# Designing a nanobody against a helix-turn-helix protein

The target is a helix-turn-helix domain-containing protein from the Patescibacteria group, possibly one domain of a longer chain. Its site combines helical residues, including W30, R33, L57 and L58, with loop residues such as L3, R21, K35 and G59.

Target sequence: MSLGDDWPDLLTVKEVAKILRVAPLTVKRWGKRGKLPAIRINSRGDRRYKKEAVLWLLGAQPTEAGQTSNQ

Starting nanobody: QVQLVESGGGLVQVGGSLRLSCVVSGSVSEMVVIGWYRQAPGKRREMVADILRSLTAIYAGSVKGRFTISRDNAKKTSYLQMNNVKPEDTGVYYCRLLSDDIYWGQGTQVTVSS

Numbering runs sequentially along each chain, not by an antibody scheme, and residues belong to the nanobody unless marked as the target's. All structures and changes in binding here are predictions, not measurements. Each design is made from, and compared with, the best so far, called the parent.

## 1. E30L, R53Y and L98P

E30 grazes target V22 and T26. R53, in CDR2, lies against target R21 and hydrogen-bonds to its backbone, while L98, in CDR3, rests on target W30 and L57. My guess, from the prediction, is that these mutations weaken binding. No reliable pose emerges, and the blame cannot be divided among them.

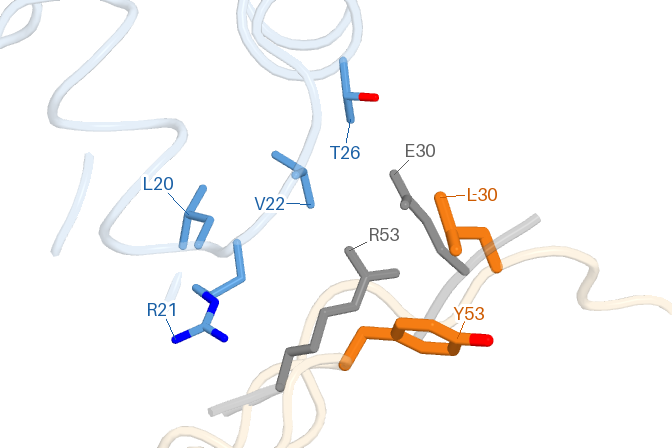
R53Y and E30L near target L20, R21, V22 and T26, with old side chains gray, new ones orange and target residues blue. In every panel, a dashed line is a polar contact in that particular model; the discussion ignores those that don't recur across predictions.

## 2. D100P

D100, in CDR3, makes a backbone hydrogen bond and a salt bridge with target R33. In the model, D100P behaves as a compromised binder. Its placement is uncertain. Proline removes both the charge and the backbone NH, and it restricts the loop's shape, any of which could matter.

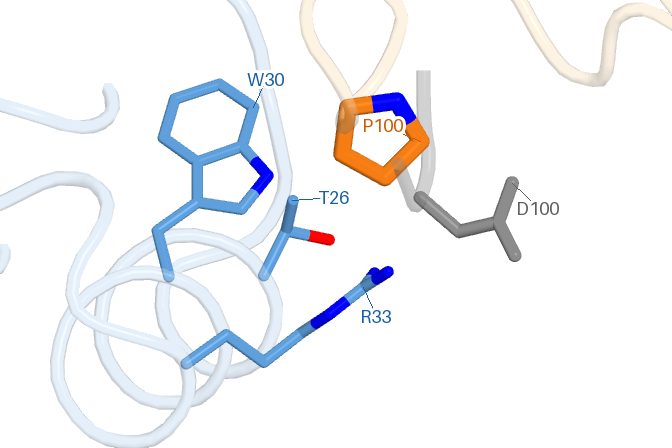
D100P with target T26, W30 and R33.

## 3. S99N

S99 hydrogen-bonds through its backbone to target W30. Against this target, S99N is predicted to be a worse binder than the parent. It finds no dependable pose. Asparagine could in principle make the same bond, so perhaps the loop's shape depends on serine.

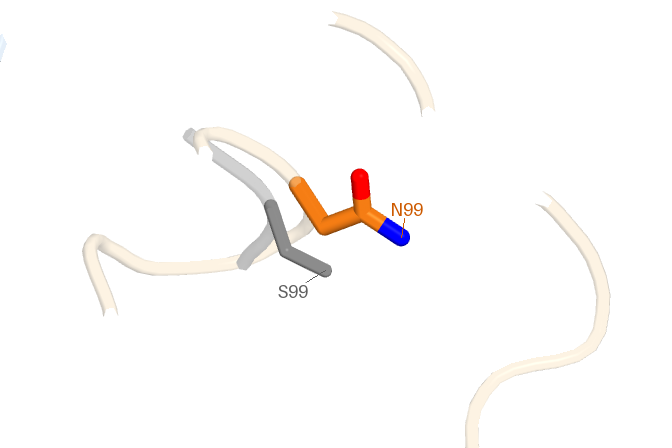
S99N, with no target residue close enough to draw.

## 4. S29T

S29, in CDR1, has no lasting contact with the target. Of the parent and S29T, neither is the better predicted binder. Threonine also stays clear of the target, which probably explains the tie. The parent is kept.

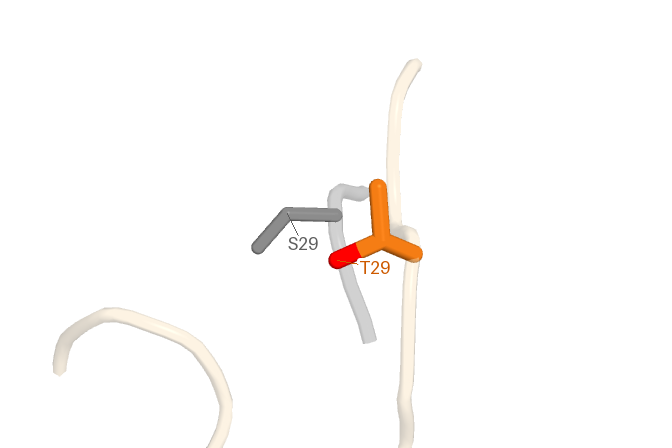
S29T, with no target residue within drawing range.

## 5. L98G

L98 sits against target W30 and L57. The prediction is that L98G weakens binding. The complex no longer settles convincingly. Glycine removes the hydrophobic side chain and loosens the backbone, so leucine probably helps anchor CDR3.

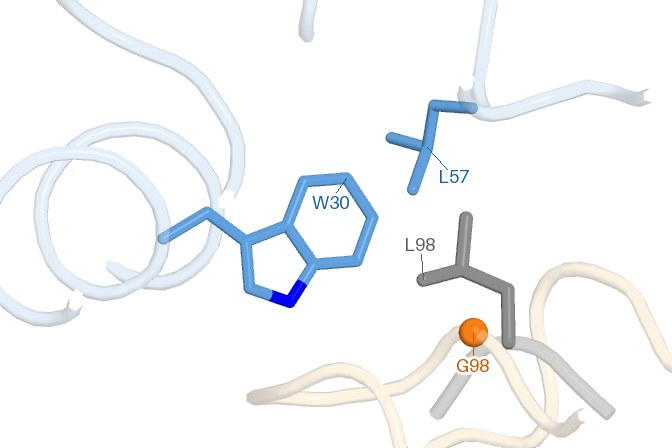
L98G with target W30 and L57.

## 6. L52N, R53L and S99T

L52 makes no persistent contact, R53 bonds to the backbone of target R21, and S99 bonds to target W30. This variant behaves as a poorer binder in the calculation. Its pose is unresolved. Leucine lacks arginine's hydrogen-bonding tip and threonine adds a branch to CDR3, but neither effect is isolated.

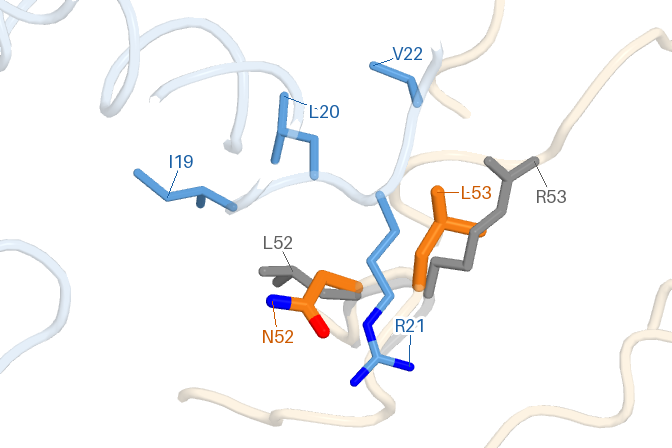
R53L and L52N overlaid on the parent's pose, near target I19, L20, R21 and V22.

## 7. V32T, S54F and S99P

V32, in CDR1, nestles against target V22 and W30. S54 brushes target R21, and S99 bonds to target W30. The variant is expected to bind the target less well than the parent. No trustworthy pose is found. A hydroxyl in a hydrophobic contact, a bulky ring and a constrained backbone are all possible causes.

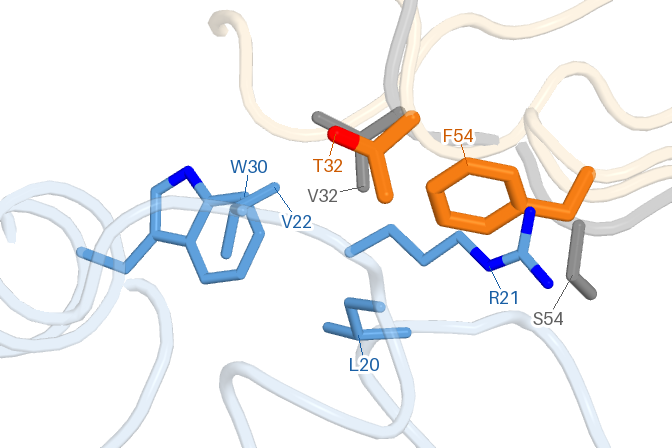
V32T and S54F overlaid on the parent's pose, near target L20, R21, V22 and W30.

## 8. L98S, S99D and D101N

L98 covers target W30 and L57, S99 bonds to that same tryptophan, and D101 forms a salt bridge with target K35. Of the two, the parent is by far the better predicted binder. The variant cannot be placed reliably. Changing hydrophobic bulk and charge together plausibly undoes the hold of CDR3.

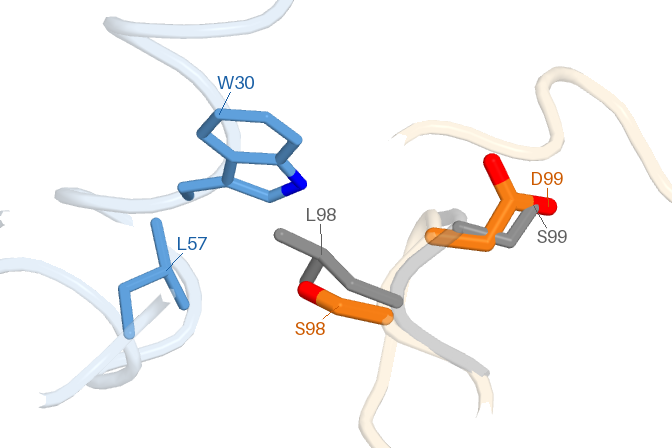
L98S and S99D overlaid on the parent's pose, with target W30 and L57.

## 9. R96H and S99P

R96, in CDR3, hydrogen-bonds to the backbone of target L57, and S99 to target W30. I expect from the model that this pair greatly weakens binding. The pose is undetermined. Histidine may be too short to replace arginine, though the proline could also be responsible.

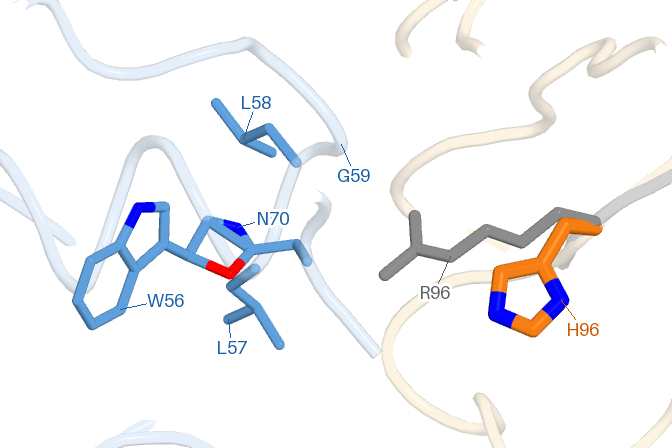
R96H overlaid on the parent's pose, near target W56, L57, L58, G59 and N70.

## 10. L52V, S54N and L98P

L52 has no stable partner, S54 skims target R21, and L98 contacts target W30 and L57. The variant is modelled as a compromised binder. It has no convincing pose. Losing L98 is a reasonable suspect given design 5, although the CDR2 mutations may contribute.

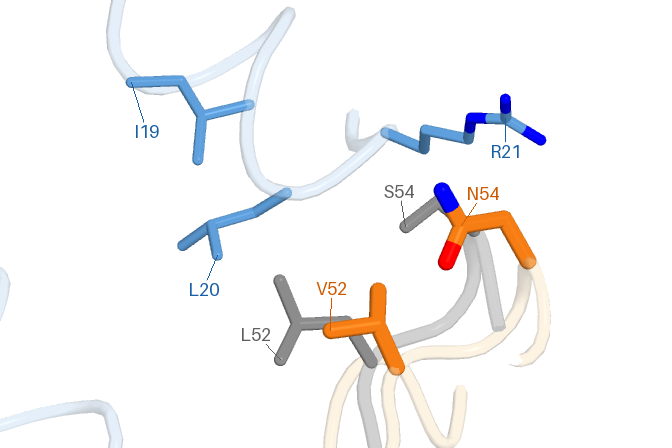
S54N and L52V overlaid on the parent's pose, near target I19, L20 and R21.

## 11. S99Y and D101N

S99 bonds to target W30, and D101 pairs with target K35. For this target, the variant is a worse predicted binder than the parent. Its position is uncertain. Asparagine cannot form the salt bridge and tyrosine may distort the loop, but their effects cannot be separated.

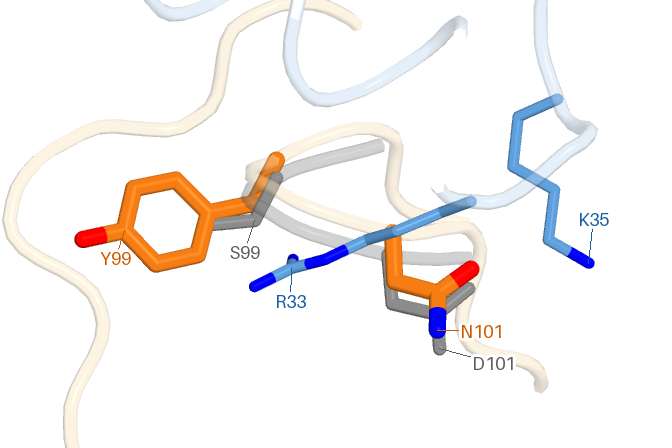
D101N and S99Y with target R33 and K35.

## 12. D50F and I102L

D50, in CDR2, only grazes target L58, G59 and A60, while I102, in CDR3, brushes target L57. Of the two designs, the variant is predicted to bind far better, and it becomes the parent.

F50 now lies against target L3, L58, G59 and A60, and L102 against target L57. The pose shifts, adding hydrogen bonds from R96 to the backbone of target L58 and from the D100 backbone to target W30. Replacing a charge beside nonpolar residues probably helps, as may the different branching of leucine, but the credit belongs to the pair.

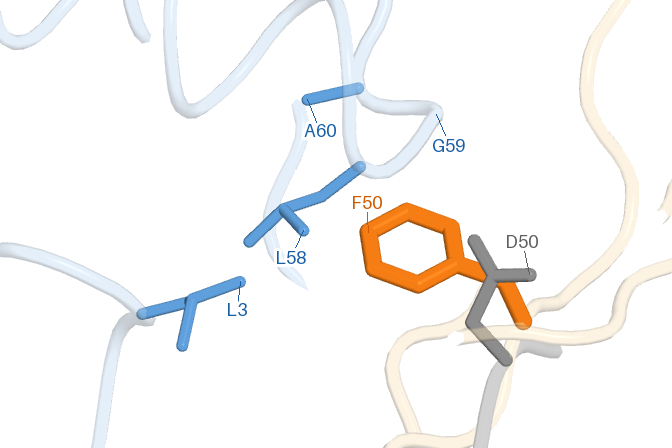
D50F with target L3, L58, G59 and A60.

## 13. A57P

A57, in CDR2, has no regular contact with the target. My guess, following the computation, is that A57P weakens binding. Proline gains no contact, and the D100 backbone bond to target W30 disappears. A backbone disturbance may therefore spread beyond the mutated position.

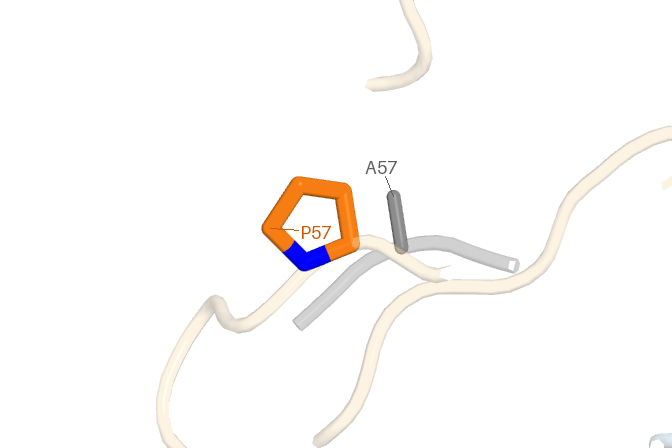
A57P, with no target residue near enough to show.

## 14. R53K

R53 leans on target R21 and hydrogen-bonds to its backbone. R53K behaves as an improved binder in the model and is carried forward. Lysine keeps both interactions, so the contacts do not explain the gain. Unlike the tyrosine and leucine tried in combinations earlier, it preserves a long chain with a positive tip.

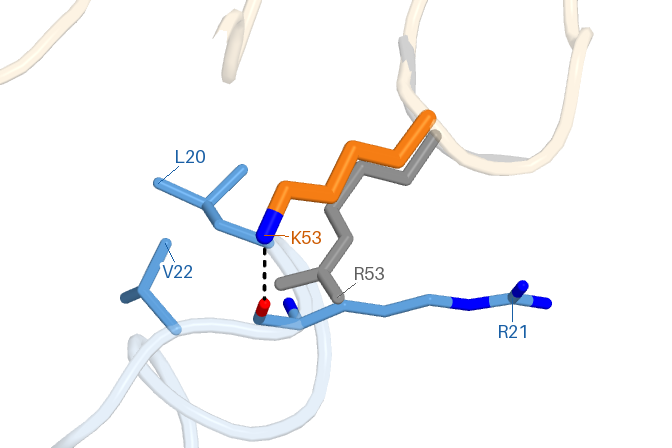
R53K with target L20, R21 and V22.

## 15. F50I, I58Q and D100Q

F50 contacts target L3, L58, G59 and A60. I58, in CDR2, rests on target L3, and D100 has its backbone bond and salt bridge with target R33. Against the target, the variant is a better predicted binder and becomes the parent.

The pose shifts again. I50 sits against target L58 and A60, while Q58 lightly touches target S2, L3, A60 and Q61. Q100 keeps the backbone bond and lies along target R33. The salt bridge is thus dispensable in this setting, suggesting that design 2 suffered from proline's backbone effects. No single mutation can be credited.

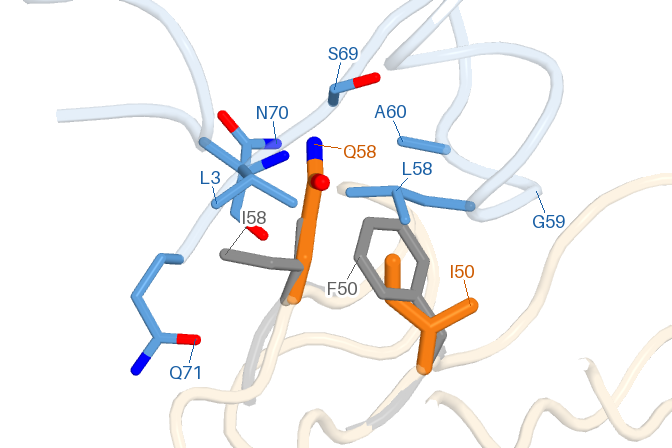
F50I and I58Q near target L3, L58, G59, A60, S69, N70 and Q71.

## 16. S29T

S29 still has no persistent target contact in the current parent. Neither the parent nor S29T comes out ahead in predicted binding. Threonine again finds no partner, and serine stays.

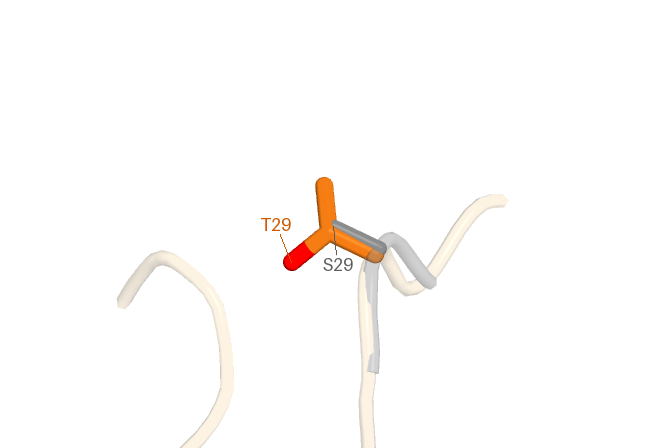
S29T, with no target residue close enough to include.

## 17. I50L

I50 lies against target L58 and A60. The model suggests that I50L leaves binding about unchanged. Leucine keeps only the contact with target A60, while Q58 settles onto target L3, perhaps compensating. The parent is kept.

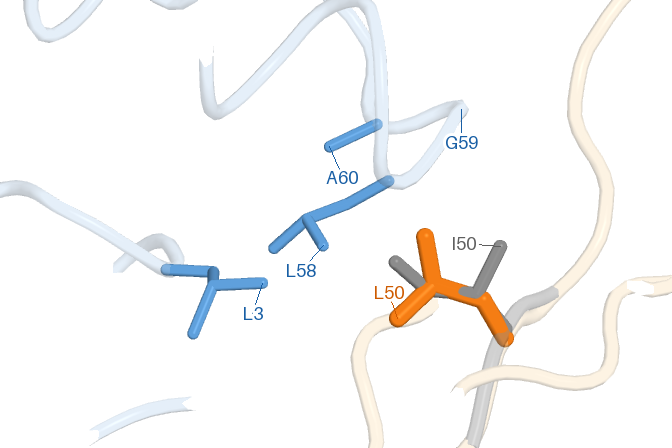
I50L with target L3, L58, G59 and A60.

## What the target wants

The best design is design 15, which carries D50I, R53K, I58Q, D100Q and I102L. It has a confidently modelled interface and is predicted to bind far better than the starting nanobody.

Final sequence: QVQLVESGGGLVQVGGSLRLSCVVSGSVSEMVVIGWYRQAPGKRREMVAIILKSLTAQYAGSVKGRFTISRDNAKKTSYLQMNNVKPEDTGVYYCRLLSQDLYWGQGTQVTVSS

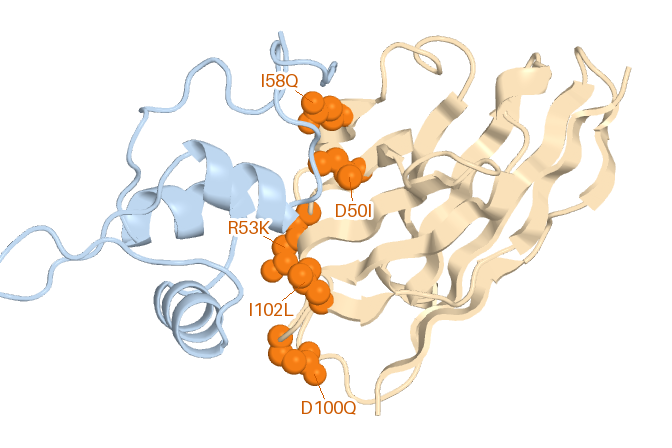
The final complex, with the target pale blue, the nanobody pale orange and side chains that differ from the start as orange spheres.

The predictions favor hydrophobic side chains against the target's nonpolar surface. L98 covers target W30 and L57, L102 joins it at target L57, and V32 meets target L20, V22 and W30. Isoleucine or leucine suits position 50 beside target A60, and L52 reaches target L3 in the final pose.

Around these contacts, the favored design hydrogen-bonds to the target backbone: K53 to target R21, R96 to target L57 and L58, and framework Y37 to target G59. S99 and Q100 use their own backbones to hold target W30 and R33, while acidic D101 pairs with target K35.

The predictions argue against stripping away L98, replacing S99, or placing proline at 57 or 100. Changes to V32, R96 and D101 also fare poorly, but only in combinations, so that warning is less certain. Position 29 accepts serine or threonine equally.